# Shaping a nanobody against acyl carrier protein

A phenylalanine sat on a helix of the target, offering its aromatic ring in a site that also held a leucine, a tyrosine, a glutamate and several arginines. The target was an acyl carrier protein from Pseudomonadota, and the binder was a 117-residue nanobody, altered one mutant at a time, always from the current lead. Every structure and change in binding described here was computed, and none was measured in the lab.

Target sequence: MSDTPIRDTVLRALGEAVPDADVGHLDPDRRLRDQLDYFDSIDFLNFVEGLHKAFNLDIPERDYPQLATLAGCIDYLQTRLAAR

Starting nanobody: QVQLQESGGGLVQPGGSLRLSCAASGSISGIHLMGWYRQAPGKQREPVAISLSSKPNKYAEPVKGRFTISRDNAQNKVYLQMNSLKPEDTAVYYCWLFDLDTLGESWGQGTQVTVSS

This is the structural model for those sequences.
Amino acid sequence: MSDTPIRDTVLRALGEAVPDADVGHLDPDRRLRDQLDYFDSIDFLNFVEGLHKAFNLDIPERDYPQLATLAGCIDYLQTRLAAR
Amino acid sequence: QVQLQESGGGLVQPGGSLRLSCAASGSISGIHLMGWYRQAPGKQREPVAISLSSKPNKYAEPVKGRFTISRDNAQNKVYLQMNSLKPEDTAVYYCWLFDLDTLGESWGQGTQVTVSS
């Protein structure tokens, strides 16, 4: 319940980073790379920048592994936003 | 699949220096992050230094000014120069890699660094 706005924002950022992606059918526990066609390093970096802007949150590179799945993104952002 | 091999650990006196090396091999897709973590007895693994390709490198506060990370992208190697070592630096040091194409994380087996009289 409390993660629905976070999830929606994450999916929007992902769709903006990978415009041809079908973000409506993601398995939250699989890696984004394994579920999206044409998802490369540049797309991932654009996605992280989208999250940075949407949440006004600096995401250090050491945290990138937590963003490899949709569930990881949601959990990471919930934790970071709760800590502010 | 990426394999990481560390070297350069050992026993050193306080104030001494060590240089750790890590070689990455296997299927490395291009853009990737590399760095060093450490785990002291009874503590959680913590970041030490992370090499950032287009930004200044990041260091944990206790090691700033004493440790320097460097990278050889042609050989997929990363180094950690550790100067002015203190007993508090005693830990197993792990090489770390995150592949931005596959979103895969890899760890080395670790190399022991012991700073003791």

Residues are numbered sequentially along each chain, without an antibody scheme. In the starting model, the nanobody's CDR3 loop covered that phenylalanine, the target's Phe44, while CDR2 faced the target's Glu61 and Arg62.

## CDR3 and the patch around the target's Phe44

L103W, compared with the starting design, was predicted to reduce affinity sharply. The binder's Leu103 had rested against Arg33, Phe39, Phe44 and Ala68 of the target, a largely hydrophobic patch. Tryptophan is hydrophobic too, but its rigid double ring may have been too big. The mutant had no reliable modelled pose in which to check that idea.

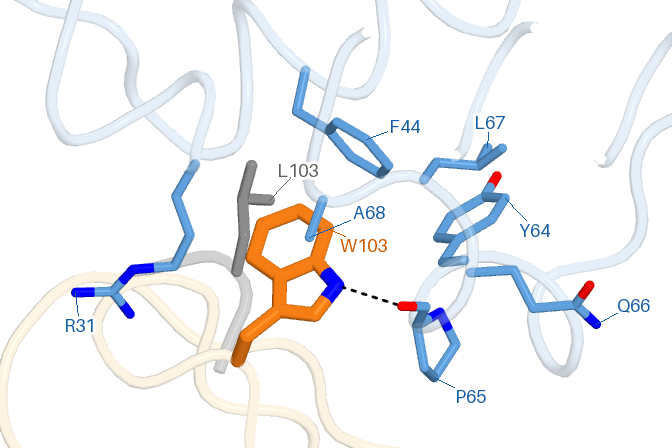
L103W, with the old side chain in gray, the new one in orange and target residues, including Phe44, Tyr64 and Ala68, in blue. These views use one predicted model apiece and draw its polar contacts as dashes; only those that persist from model to model count as bonds in the text.

Introducing L103Y was also expected to lower binding greatly. Tyrosine brought a flat ring and a polar hydroxyl to the spot where a branched aliphatic side chain had met the target's phenylalanines. A poorer match of shape was plausible, though the complex was again too uncertain to read.

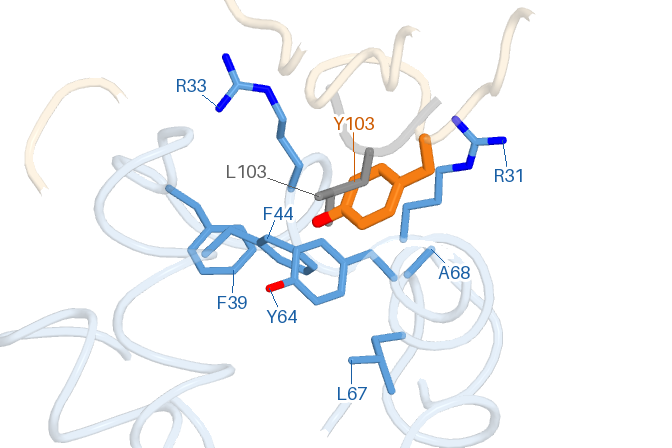
L103Y, shown with the target's Arg33, Phe39, Phe44 and Ala68.

Following D101S and T102K, the nanobody was predicted to bind far more weakly. Its Asp101 had hydrogen-bonded to the target's Ser41 and, through its backbone, to Arg33, while the backbone of Thr102 had bonded to the target's Arg31. Removing a negative charge and adding a positive one near those arginines may have been unfavorable, but no dependable pose emerged, and neither change was tried alone.

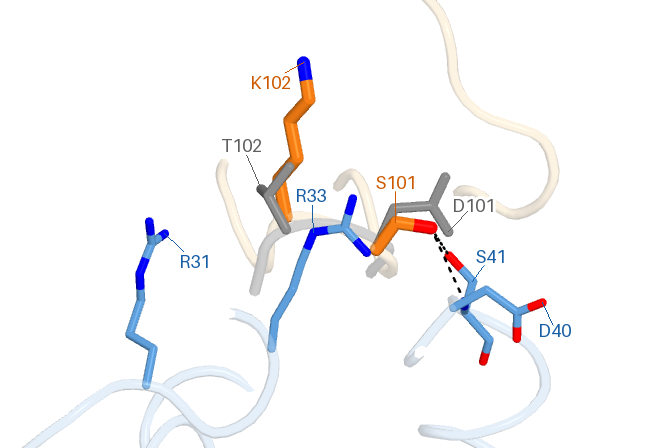
D101S and T102K, with the target's Arg31, Arg33, Asp40 and Ser41.

What L33S and L103F did to predicted binding was weaken it. The binder's Leu33, in CDR1, had leaned on the target's Glu61, and serine offered less surface for that job. Phenylalanine put another ring at position 103. With the mutant's placement uncertain and two changes made together, the loss could not be assigned to either.

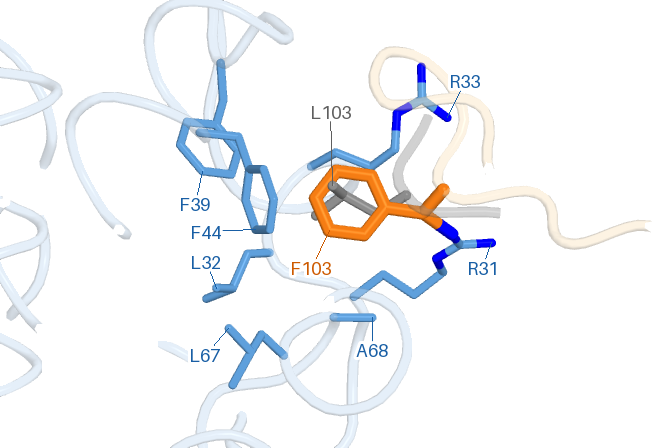
L103F, with the target's Leu32, Arg33, Phe39 and Phe44.

For T102N with L103M, the computed call was much weaker binding. Asparagine replaced the β-branched threonine beside the target's Arg31, and flexible methionine replaced the leucine on the hydrophobic patch. Both swaps were chemically mild, and there was no trustworthy structure to explain the drop. The starting design remained the current lead.

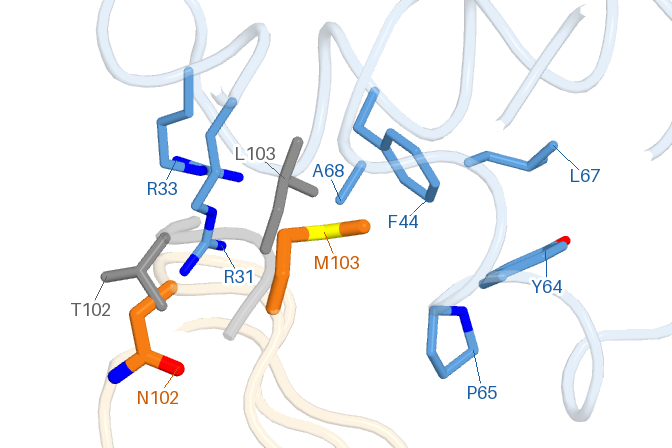
T102N and L103M, with the target's Arg31, Arg33, Phe44 and Ala68.

## CDR2 beside the target's Glu61

L52G was predicted to enhance affinity, and this mutant became the current lead. The binder's Leu52 had lain against the target's Glu61, which glycine hardly reached. Its neighbor Ser53, however, now hydrogen-bonded to Glu61 through both backbone and side chain, while the binder's Lys55 traded its salt bridge with that glutamate for simple packing. Glycine's small size and backbone freedom may have let the loop settle differently around the carboxylate.

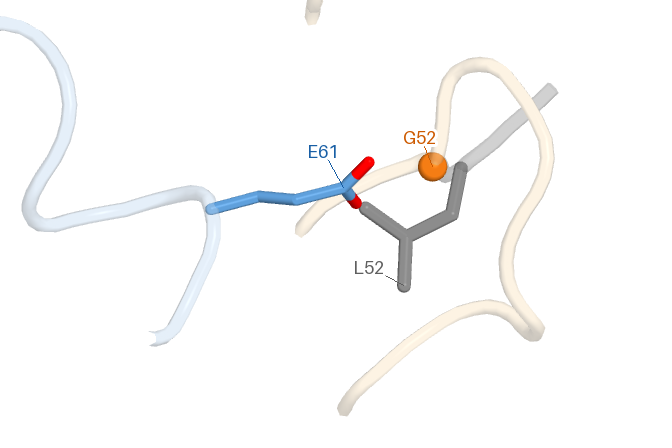
L52G, shown with the target's Glu61.

## CDR3 along the target's Ser41 to Leu45

Introducing L103Y into this new lead was expected to lower binding. This time the contacts could be read: Tyr103 kept the target's Arg33, Phe44 and Ala68 and reached Arg31, but lost Phe39. The binder's Phe98 also came away from the target's Phe44. New backbone hydrogen bonds from the binder's Ser54 and Lys55 to Glu61 did not compensate, which suggested that the fit around the target's phenylalanines mattered more.

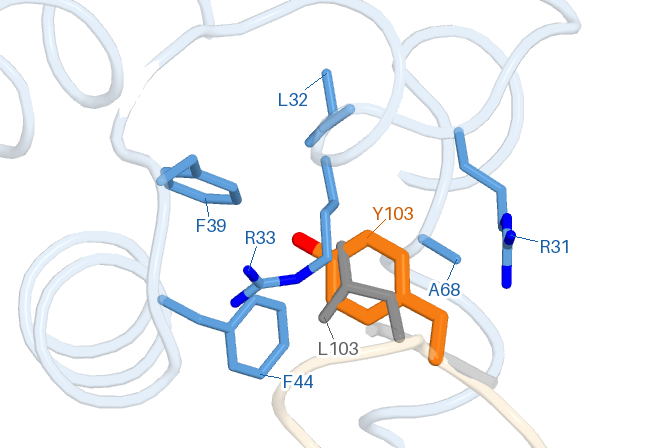
L103Y, with the target's Arg31, Arg33, Phe39, Phe44 and Ala68.

Following L100Y and D101Q, modelled binding was weaker than for the current lead. Tyr100 preserved the leucine's contacts with the target's Ser41, Phe44, Leu45 and Tyr64, and added a hydrogen bond to Glu61. Gln101 gave up the aspartate's hydrogen bonds to the target's Arg33 and Ser41 and simply rested against Asp40, while the binder's Ile50 lost touch with Arg62. Those losses may have outweighed the new bond, though the two changes were not separated.

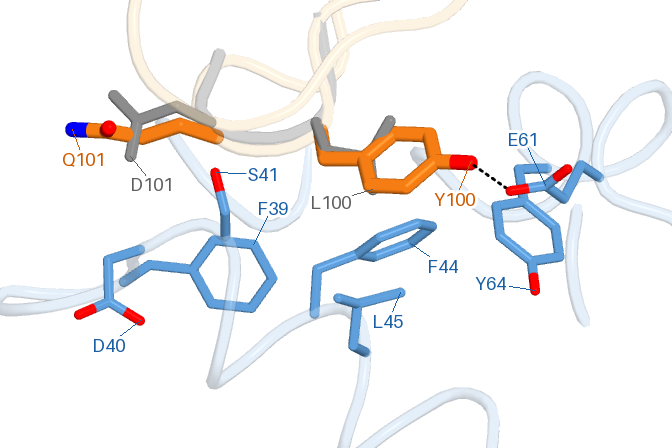
L100Y and D101Q, with the target's Asp40, Ser41, Phe44, Glu61 and Tyr64.

## CDR2 across the target's Glu61 and Arg62

The predicted effect of I50Y was to weaken binding severely. The binder's Ile50 had sat against the target's Arg62, whereas Tyr50 met Leu45, with the whole nanobody docked differently. In this loop, which carried Gly52, the larger ring apparently did not support the earlier arrangement.

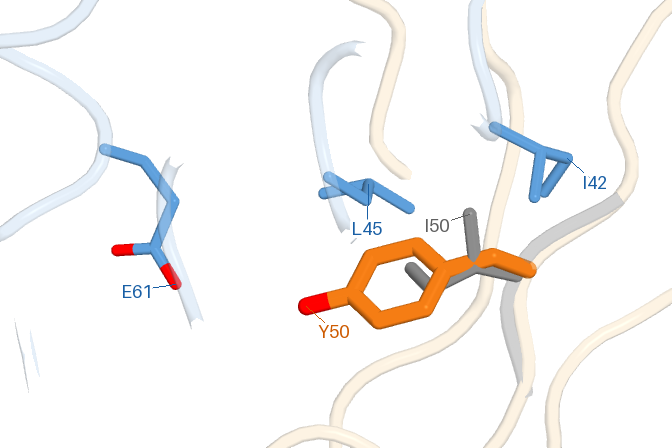
I50Y, with the old binder laid onto the new pose and the target's Ile42, Leu45 and Glu61 drawn.

For I50Y together with G52F, the computed call was improved binding, and both changes were carried forward. Tyr50 now lay against the target's Glu61 and Arg62 and hydrogen-bonded to Glu61, which Phe52 also covered. The binder's Ser53 lost its hydrogen bonds, but Lys55 went from packing back to a salt bridge with Glu61, and Lys58 formed one too. In CDR3, Asp101 gained a backbone hydrogen bond to the target's Ser41.

This mutant differed from the previous one only at position 52, so phenylalanine there turned a Tyr50 design from a large predicted loss into a gain. The rings may have braced each other around the glutamate, although Phe52 was never tried with Ile50.

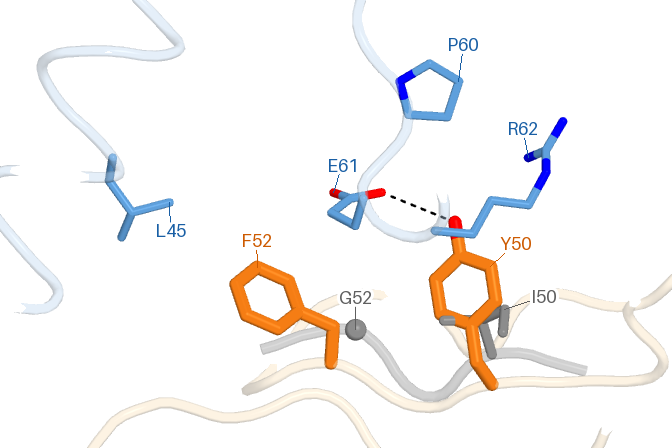
I50Y and G52F, with the target's Leu45, Pro60, Glu61 and Arg62.

## Contacts with the target's Pro65 and Ser41

E105D, compared with the current lead, was predicted to reduce affinity. The binder's Glu105, in CDR3, had touched the target's Pro65, and Asp105 still did. The charge was the same and the side chain only one methylene shorter, so the contacts left this result unexplained.

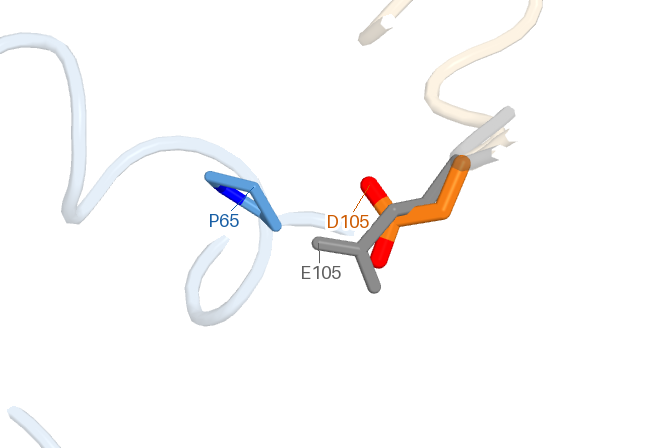
E105D, shown with the target's Pro65.

Introducing I31T in CDR1 was expected to lower binding steeply. Isoleucine had pressed against the target's Ser41, which the smaller, more polar threonine only grazed. Elsewhere, the binder's Tyr50 lost its hydrogen bond to Glu61 and its contact with Arg62, and Asp101 lost its backbone bond to Ser41, although Phe98 gained contact with the target's Phe44. Ile31 may therefore have helped set the angle at which the other loops met the target.

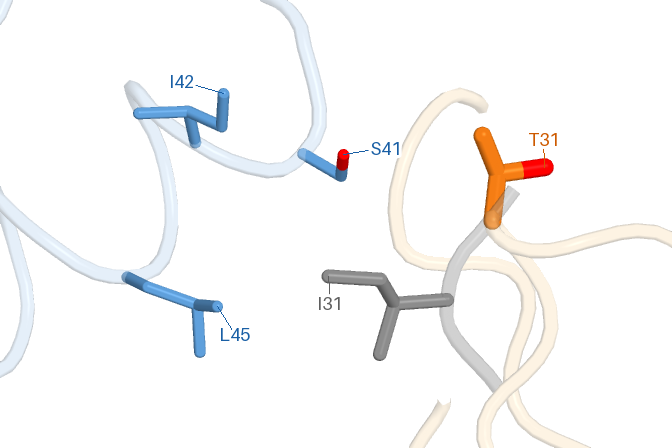
I31T, with the target's Ser41, Ile42 and Leu45.

## The CDR2 rings and the CDR3 leucines

Following Y50M and F52Y, the nanobody was predicted to bind far more weakly. Met50 still reached the target's Arg62 but neither covered Glu61 nor hydrogen-bonded to it. Tyr52 sat against Glu61 as phenylalanine had. The missing ring and hydroxyl at position 50 offered a likely explanation, but the added hydroxyl at 52 could also have contributed.

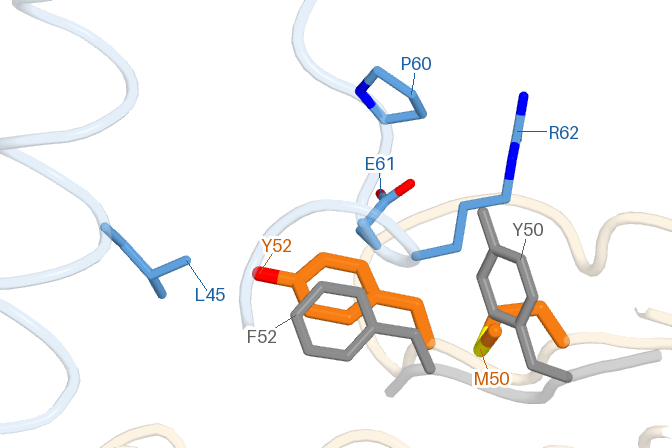
Y50M and F52Y, with the target's Leu45, Pro60, Glu61 and Arg62.

What L100H and L103Y did to computed binding was weaken it greatly. Both of the binder's leucines had touched the target's Phe44, and both gave way to more polar rings. The mutant could not be placed on the target with any certainty. Tyrosine at 103 had already fared poorly alone in earlier leads, so the histidine's share of the loss was unknown.

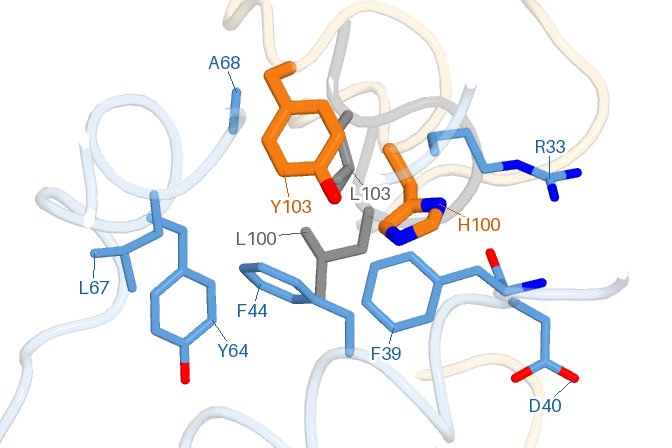
L100H and L103Y, with the target's Arg33, Phe39, Phe44 and Tyr64.

## The target's charged side chains, Glu61 and Arg31

For K55R, the prediction was improved binding, and the mutant became the current lead. Arg55, in CDR2, kept the lysine's salt bridge to the target's Glu61 and also packed against that residue. Arginine spreads its positive charge over a broad, flat group, which probably gave it more surface to lay against the glutamate.

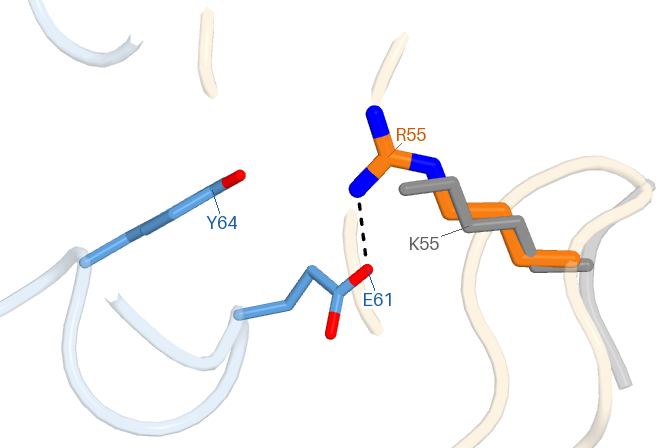
K55R, with the target's Glu61 and Tyr64.

T102S with G104Y, compared with the current lead, was predicted to enhance affinity, and both changes were kept. The binder's Gly104 had scarcely met the target's Arg31, whereas Tyr104 lay against it and hydrogen-bonded to it. Ser102 lost the threonine's backbone bond to Arg31 and only brushed that residue and Arg33. The binder's Trp96 gained contact with the target's Arg62, while Asp101 lost its backbone bond to Arg33. An aromatic ring is a good partner for arginine, making tyrosine a plausible source of the gain, but neither change was tested alone.

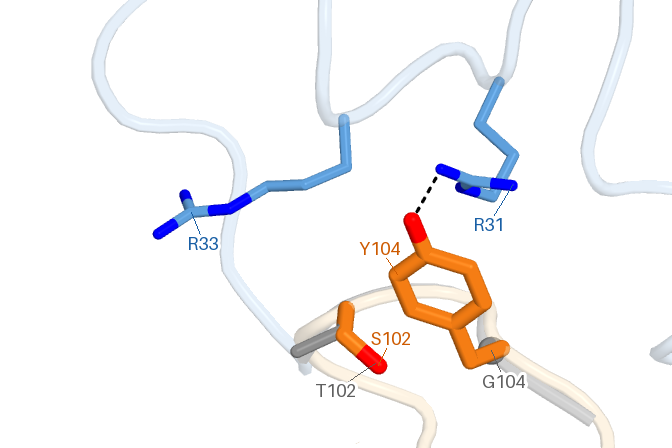
T102S and G104Y, with the target's Arg31 and Arg33.

## The whole interface

That mutant was the best design overall, with a confidently modelled interface and far better predicted binding than the start. It carried I50Y, L52F (by way of glycine), K55R, T102S and G104Y.

Final nanobody: QVQLQESGGGLVQPGGSLRLSCAASGSISGIHLMGWYRQAPGKQREPVAYSFSSRPNKYAEPVKGRFTISRDNAQNKVYLQMNSLKPEDTAVYYCWLFDLDSLYESWGQGTQVTVSS

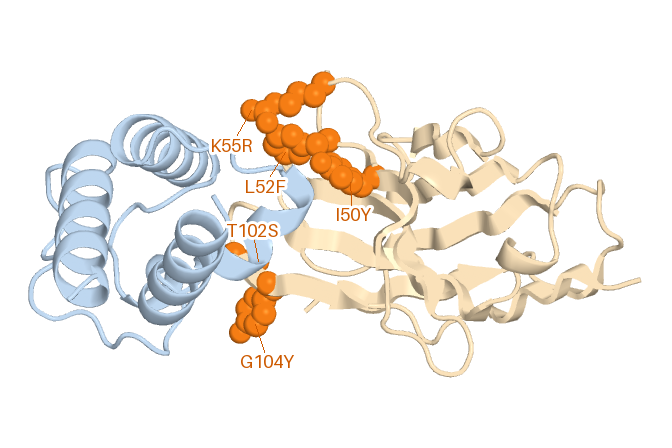
The whole final complex, with the target in pale blue, the binder in pale orange and side chains that differ from the start as orange spheres.

The predictions favored a binder that covered the target's Phe44 and its neighbors with hydrophobic side chains: leucines at 100 and 103, backed by Phe98. Around the target's Glu61, they favored aromatic rings and positive charge, with Tyr50 supplying a hydrogen bond, Phe52 packing alongside, and Arg55 and Lys58 forming salt bridges. The binder's Ile31 and Asp101 were best left against the target's Ser41, and Glu105 beside its Pro65. At the target's Arg31, the favored partner was Tyr104, introduced along with Ser102.

The predictions argued against rings at binder position 103, threonine at 31 and aspartate at 105, and against both paired changes that removed Asp101. They also disfavored Tyr50 with glycine at 52, while favoring it with phenylalanine there, so those two positions were best chosen together.